# Fitting a nanobody to ribosomal protein uL1

A helical proline, set near two arginines and a glycine-rich stretch, marks this site on archaeal large ribosomal subunit protein uL1. Three side chains of the starting nanobody gather around it. Every structure and binding verdict here comes from computation, not from experiment.

Target sequence: MQASTIASWVISLLRTLSSKLLEAIDAAKKSPSRNFVQSVELIVNVKDVDLTKPENRFTETIELPHGLGKKRRKICVIASGDLALRAERLQLVDKVLGKEDLEALVGNKRMAKKLAGKYDYFIVDPSMMGMAAKALGAALGARGKAPVPIPPGMELEKLVEKYSRSVTVRLRKGPMLGCIIGTEDMDSKALAENAEAVIARIVEKLEKRFRNVASIYVKKTMGEPVRVGIEEK

Starting binder: EVQLVESGGGLVQAGGSLRLSCAASGSSLFFPDSRWYRQAPGKQRELVASIESDGDTYYVDSVKGRFTISRDNAENTLYLQMNSLKPEDTAVYYCWDKATYGGLRKYWGQGTQVTVSS

Backbone model:
């Protein structure tokens, strides 16, 4: 669909939001350093959405334009044969599960839950989707981690790279969405652009667009939330 | 490719029960969410029930307490148990699944007719 047709009022709103995001991110970065690199988190609260209706709920995965800095998503690839060998060679792939691994998992709920919790994204050879579903489907479903089948003609390397720098937001029963937008060592402008990408996707999915946004916050993992100044028009 | 096939419809007297089934093929799973819709003659298709990946369910007010949506991952089948049926429930019932194969498309079944006589 159409990325080339953006209403002029949306563009003006994003420019105003961009400066306010930058101010909030700079303020959030002032919270005390720790002995580990902290994530920078985005929190979006919505209003005037009837979340009892499943059609108003959503899950969206966004590839961040500047990546995650010193962090990346943990990726499990489910494949066999030559594709599994290619996956094993990729530094961004944390685990490869083959046919024998899936067969061993059928009926082993404890191990399935452990694996489902350990990795952020599961990229699956479409030919193995049935086996993956039988072995991990319940555990992945419970955690909202739908397997990602490799599209026809898509290079595995590109798909893995995309997901390694992606974040997922969910709007379910509660009116709050959150995700990381990078790490504290990243430039504040890069973090703001990442946040803009996430907010734009959220707004696109909401019936009333930005009018459904009640508030936006940013924070470091261990820091206090900083409110992003937003104006409704 | 995902194919959804509904079954279990038919003619039933008011107060009766039917169990609709929807089988998914092509090694698809019923998640992240699966739904039953219905369309009465001359009306727009409406959501009846949904079940999400974590088992969370939703029902439109007119069927709460009477209909139960469920899913059997081992059989890759979505169900709608319809009890205490009313003439107003007469419609073609469709299962719907958000495509997990390819991740990009929504799929509809061909529908199964439910007719409730007074």
């Amino acid at each position: 669909m159409q990325a080339s047709t953006i209403a002029s009022w949306v563009i003006s709103l994003l420019r105003t939001l961009s400066s306010k995001l930058l101010e909030a991110i700079d303020a959030a970065k002032k919270s005390p350093s720790r002995n580990f690199v902290q994530s920078v988190e985005l929190i979006v609260n919505v209003k005037d959405v009837d979340l009892t209706k499943p059609e108003n709920r959503f899950t969206e995965t966004i590839e961040l334009p500047h990546g995650l800095g010193k962090k990346r998503r943990k990726i499990c690839v489910i494949a066999s044969g030559d594709l599994a060998l290619r996956a094993e060679r990729l530094q961004l792939v944390d685990k490869v599960l083959g046919k024998e691994d899936l067969e061993a998992l059928v009926g082993n709920k404890r191990m399935a839950k452990k694996l489902a919790g350990k990795y952020d994204y599961f990229i699956v050879d479409p030919s193995m989707m049935g086996m993956a579903a039988k072995a991990l489907g319940a555990a992945l479903g419970a955690r909202g981690k739908a397997p990602v089948p490799i599209p026809p003609g898509m290079e595995l390397e590109k798909l893995v790279e995309k997901y390694s720098r992606s974040v997922t937001v969910r709007l379910r029963k509660g009116p709050m969405l959150g995700c990381i937008i990078g790490t504290e060592d990243m430039d504040s402008k890069a973090l703001a652009e990442n946040a803009e990408a996430v907010i734009a996707r959220i707004v696109e999915k909401l019936e009333k667009r930005f009018r459904n946004v009640a508030s936006i916050y940013v924070k470091k993992t261990m820091g206090e939330p900083v409110r992003v100044g937003i104006e409704e028009k | 490719e995902v194919q959804l096939v509904e079954s279990g419809g038919g003619l039933v007297q008011a107060g009766g029960s039917l169990r609709l089934s929807c089988a998914a093929s092509g090694s698809s799973l019923f998640f992240p969410d699966s739904r039953w819709y219905r369309q009465a003659p001359g009306k727009q298709r409406e959501l009846v029930a949904s079940i999400e990946s974590d088992g969370d369910t939703y029902y439109v007010d007119s069927v709460k307490g009477r209909f139960t949506i469920s899913r059997d991952n081992a059989e890759n089948t979505l169900y709608l148990q319809m009890n205490s049926l009313k003439p107003e429930d007469t419609a073609v019932y469709y299962c719907w699944d958000k495509a997990t194969y390819g991740g990009l498309r929504k799929y509809w079944g061909q529908g199964t007719q439910v007719t409730v006589s007074s």

Numbering is sequential along each chain, not by an antibody scheme. Each mutant is compared with its parent, the best design so far, and its mutations are carried forward only if it becomes the new parent.

## The CDR2 face

The first mutant changes S to R at position 53 and Y to D at position 58. Binder S53 hydrogen-bonds to the backbone of target G141, while Y58 rests on target T52 and P54. With these mutations, the binder is predicted to hold the target far less firmly. No reliable pose emerges, and the effects of the two new charges cannot be separated.

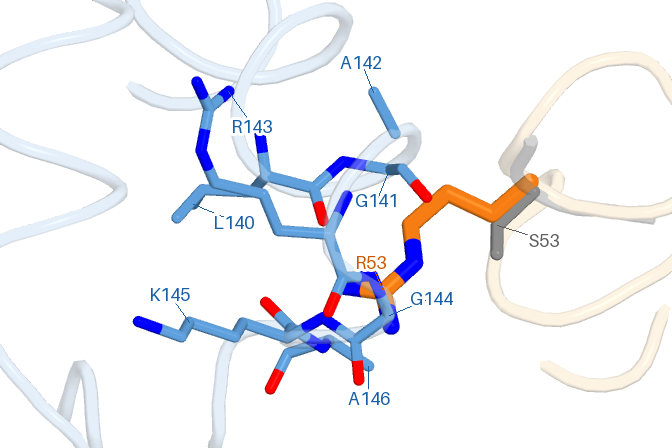
S to R at position 53, overlaid on the parent's pose near target G141 and R143, with the old side chain gray, the new one orange and target residues blue. Throughout, dashed lines are the polar contacts of just the one model drawn; some don't hold up in repeat predictions, and the text doesn't count them.

Next come S to W at position 50 and E to Y at position 52. Binder S50 touches target P54, and E52 forms salt bridges with target R57 and R172. The modelled grip loosens sharply, leaving no trustworthy pose. Crowding by two large rings and loss of the acid are both plausible causes.

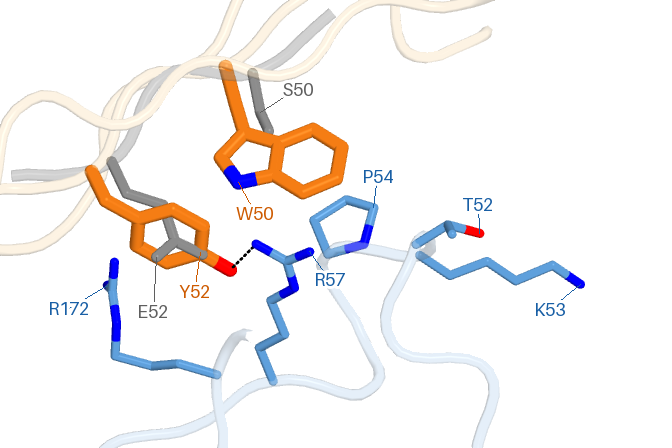
S to W at position 50 and E to Y at position 52, near target P54, R57 and R172.

Y to D at position 58, made alone, replaces the ring lying against target T52 and P54. What this does to predicted binding is reduce it greatly. The pose is again uncertain, but this mutation suffices for the loss, probably because a short, charged side chain covers proline's nonpolar ring poorly.

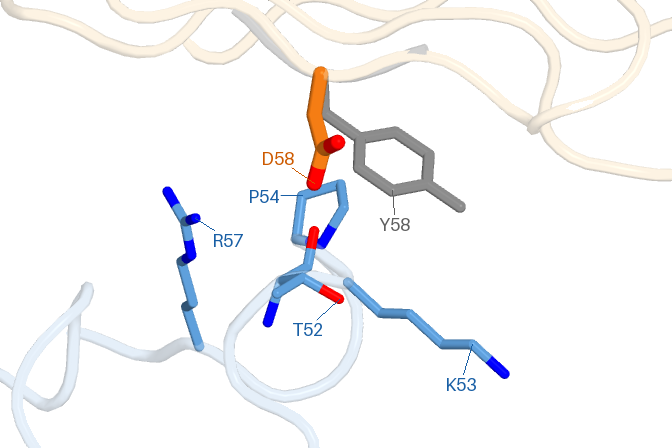
Y to D at position 58, overlaid on the parent's pose near target T52 and P54.

Another mutant pairs D to W at position 54 with Y to H at position 58. Binder D54 forms a salt bridge with target R172, and Y58 covers target T52 and P54. The computed call is that binding is far down. With no dependable pose, the lost charge, added bulk and smaller ring at 58 all remain suspects.

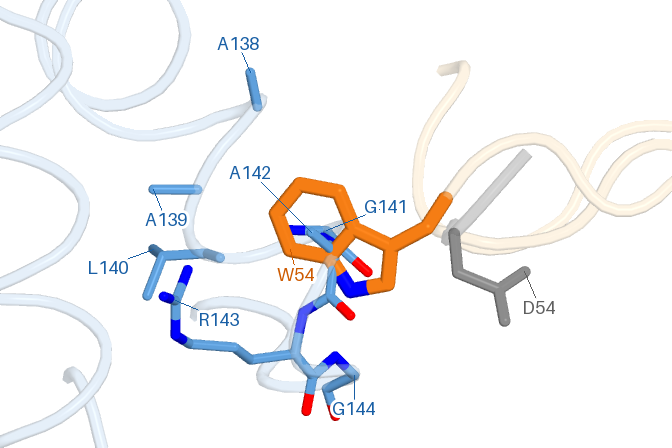
D to W at position 54, overlaid on the parent's pose near target G141, A142 and R143.

## CDR1 alongside CDR2

P to F at position 32 and L to H at position 104 alter two residues with no consistent target contact. In the computational screen, the pair is predicted to strengthen binding, and this mutant becomes the parent. Binder F32 now lies against target A146 and P147, while H104, in CDR3, finds no lasting partner. A ring on that nonpolar patch is the likely benefit, although this mutant alone cannot establish it.

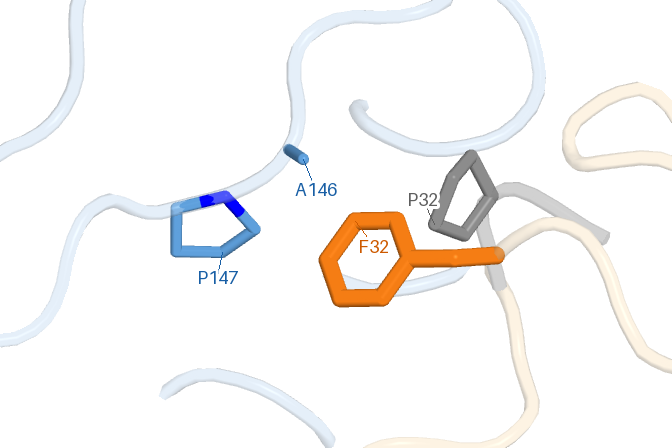
P to F at position 32, beside target A146 and P147.

The next mutations are R to E at position 35 and Y to Q at position 58. Binder R35 leans on target E55, and Y58 borders target P54. This mutant is expected to be a much weaker binder than the parent. Its pose is unresolved, but an acid placed near target E55 and a ring withdrawn from the proline could both hurt.

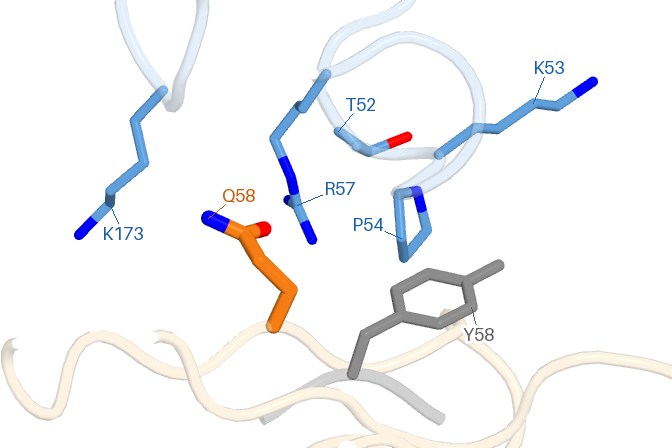
Y to Q at position 58, near target T52, P54 and R57.

D to S at position 54 replaces a residue that pairs with target R172, touches A142 and shares a backbone hydrogen bond with G141. With serine, the binder holds the target less firmly in the model. Binder S54 only grazes target G141 and A142, and binder D56 loses its salt bridge to target R57. The acid appears to support a wider network of charges.

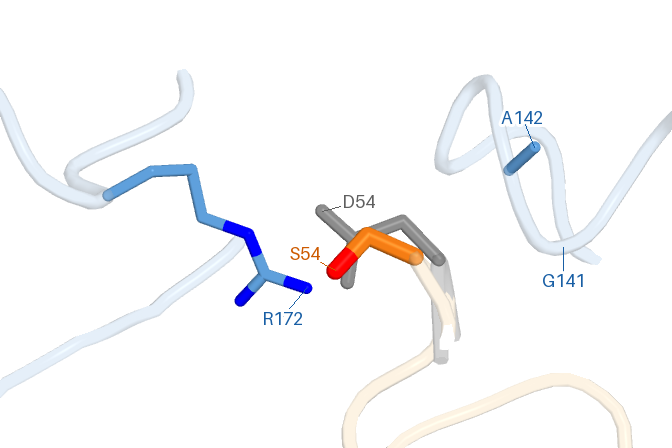
D to S at position 54, with target G141, A142 and R172.

L to M at position 29 changes a side chain resting on target M129. The predicted grip tightens, making this mutant the parent. Yet binder M29 merely brushes target M129, and binder K98 now approaches the like-charged target K205. These contacts do not explain the gain.

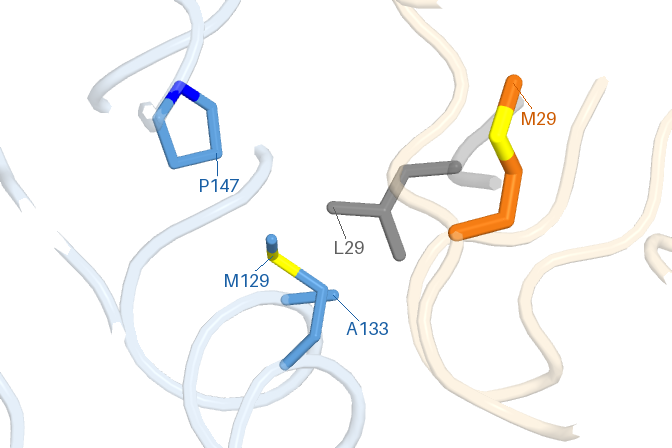
L to M at position 29, with target M129, A133 and P147.

A triple mutant combines S to G at position 53, D to S at position 54 and Y to H at position 58. The old residues engage target G141, R172 and P54, respectively. The computed effect on binding is to reduce it. Binder G53 makes only faint contact, S54 bonds backbone to backbone with target G141, and H58 covers target P54 while hydrogen-bonding to the T52 backbone. These bonds apparently cannot offset the losses, which include salt bridges from binder positions 54 and 56.

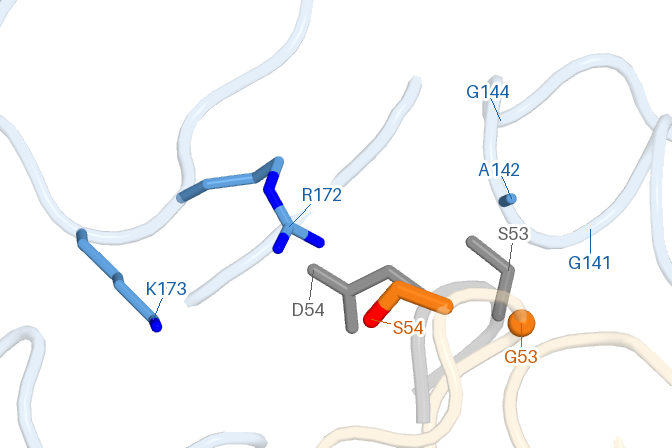
S to G at position 53 and D to S at position 54, near target G141, A142 and R172.

F to P at position 32 restores the original residue in place of a ring that now spans target G144, K145 and A146. Here the call is that predicted binding falls steeply. Proline makes no stable contact, binder F30 leaves target M129, and binder K98 loses a salt bridge to target E60. Because binder H104 stays, this reversal isolates the value of F32.

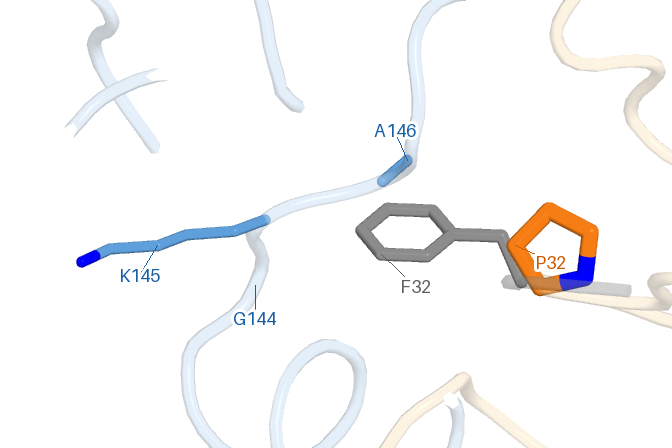
F to P at position 32, beside target G144, K145 and A146.

F to Y at position 32 adds a hydroxyl to the same ring on target G144 through A146. The screen predicts weaker binding. Binder Y32 keeps target A146 and hydrogen-bonds to the P147 backbone, while binder F31 replaces F30 against target A133 and G137. Accommodating the hydroxyl may shift the loop unfavorably.

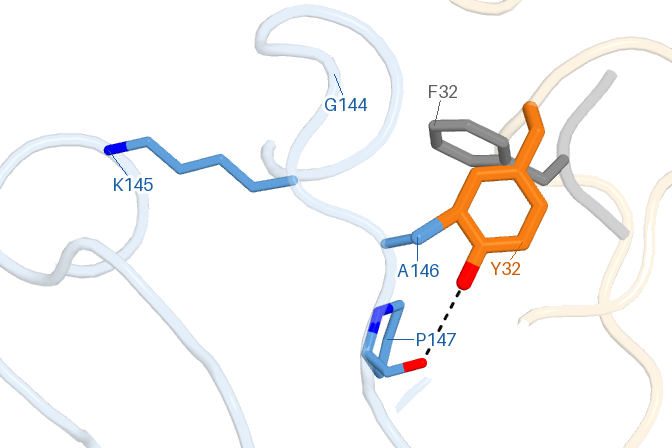
F to Y at position 32, beside target G144 through P147.

E to D at position 52 and D to E at position 56 change length while preserving charge. Both old residues pair with target R57, and binder D56 also pairs with target K173. This mutant is modelled as a far weaker binder than the parent. Binder D52 retains target R57, but E56 bridges only to target K173, and binder F30 slips off target M129. Reach seems to matter as well as charge.

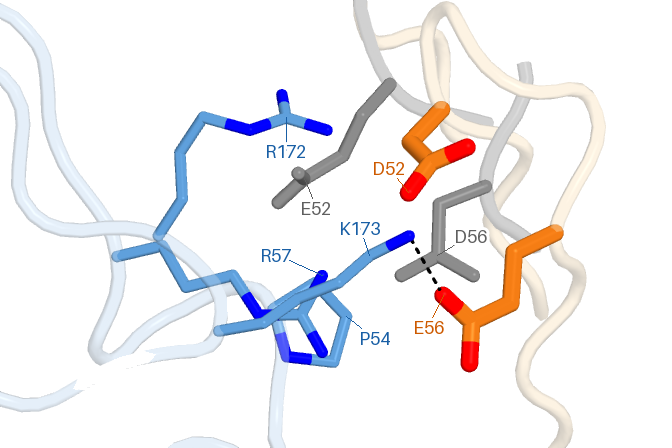
E to D at position 52 and D to E at position 56, with target R57, R172 and K173.

## CDR3 and its neighboring loops

Three mutations arrive together: S to Y at position 53, T to S at position 100 and G to L at position 102. Binder S53 bonds to the target G141 backbone, while the other two lack regular partners. With these changes, the binder is expected to hold the target more firmly, and it becomes the parent.

Binder Y53 lies against target R143, G144, R170 and R172. Binder S100 hydrogen-bonds along the target strand from T59 to T61. Binder L102 nestles against target T61, I62, E63, K162 and Y163, with a backbone hydrogen bond to Y163. Aromatic rings suit arginine's flat face, serine can approach a backbone closely, and leucine buries nonpolar surface, so all three may contribute, though none is tested alone.

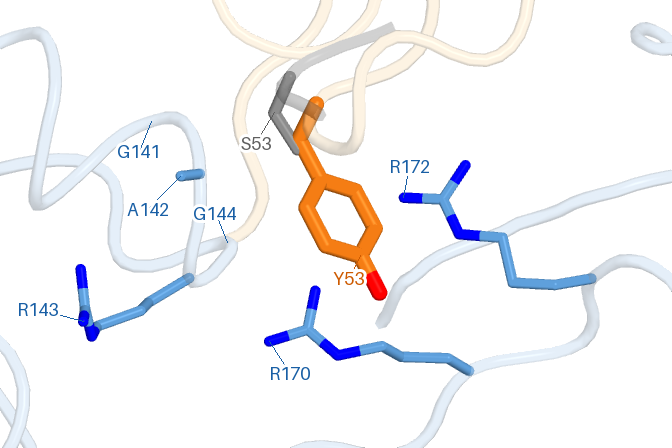
S to Y at position 53, with target R143, G144, R170 and R172.

The following mutant has F to Y at position 32, D to E at position 33 and L to Y at position 102. Binder F32 touches target T59, G144 and A146, D33 skims target T59 and R172, and L102 spans the strand and helix residues just described. The computed grip loosens greatly. Binder Y32 gains hydrogen bonds to target G144 and R170, and E33 gains one to target T59. However, binder Y102 keeps only target K162 and Y163, and binder S100 loses its backbone bond to target T61. The new polar bonds probably do not repay a poorer fit along the strand.

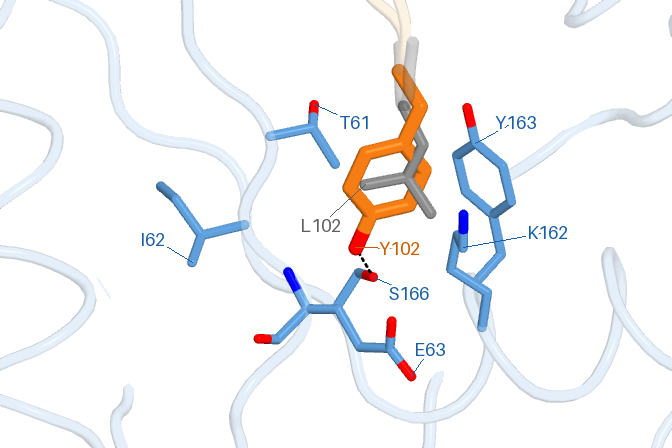
L to Y at position 102, with target T61 through E63, K162 and Y163.

R to Y at position 35 accompanies Y to R at position 101. Binder R35 bonds to the target P54 backbone and touches E55, while binder Y101 sits on target V148, P149 and Y163. What the pair does to predicted binding is cut it severely. Neither new residue keeps a contact, binder Y37 and L47 lose their links to target E55, and binder F30 leaves target A146. Arginine plausibly suits the nonpolar patch poorly, but either mutation could be responsible.

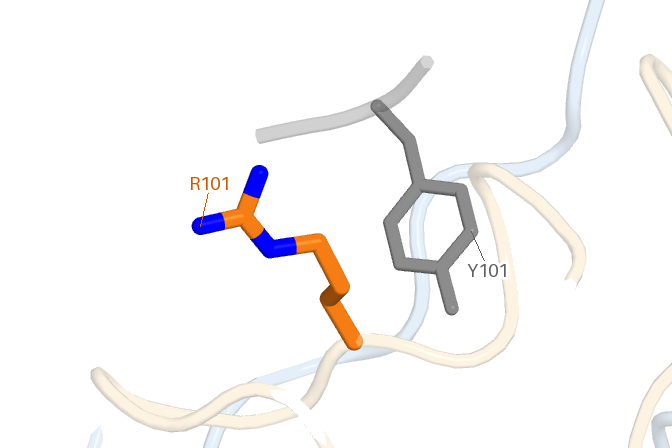
Y to R at position 101, with the parent overlaid on the new pose and no target residue near enough to draw.

## The whole interface

The best design carries L to M at position 29, P to F at position 32, S to Y at position 53, T to S at position 100, G to L at position 102 and L to H at position 104. It is predicted to bind far better than the starting nanobody, with a confidently modelled interface.

Final binder: EVQLVESGGGLVQAGGSLRLSCAASGSSMFFFDSRWYRQAPGKQRELVASIEYDGDTYYVDSVKGRFTISRDNAENTLYLQMNSLKPEDTAVYYCWDKASYLGHRKYWGQGTQVTVSS

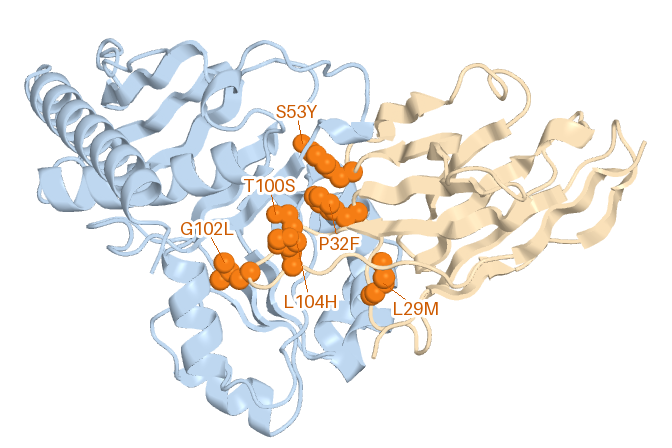
The final complex, with the target pale blue, the binder pale orange and side chains that differ from the start as orange spheres.

The predictions favor a binder that surrounds target P54 and E55 with Y58, L47, a small S50, R35 and Y37. They favor acids at binder positions 52, 54 and 56, with glutamate at 52 and aspartate at 56 facing target R57, R172 and K173. Around the target's glycine-rich stretch, they favor rings at binder positions 30, 32 and 53, with phenylalanine preferred over tyrosine or proline at 32. In CDR3, the favored combination is a small hydrogen-bonding S100, an aromatic Y101 and an aliphatic L102, although that evidence comes from grouped mutations.

The predictions discourage removing the ring at binder position 58, dropping or resizing the CDR2 acids, and trading nonpolar packing for extra hydrogen bonds.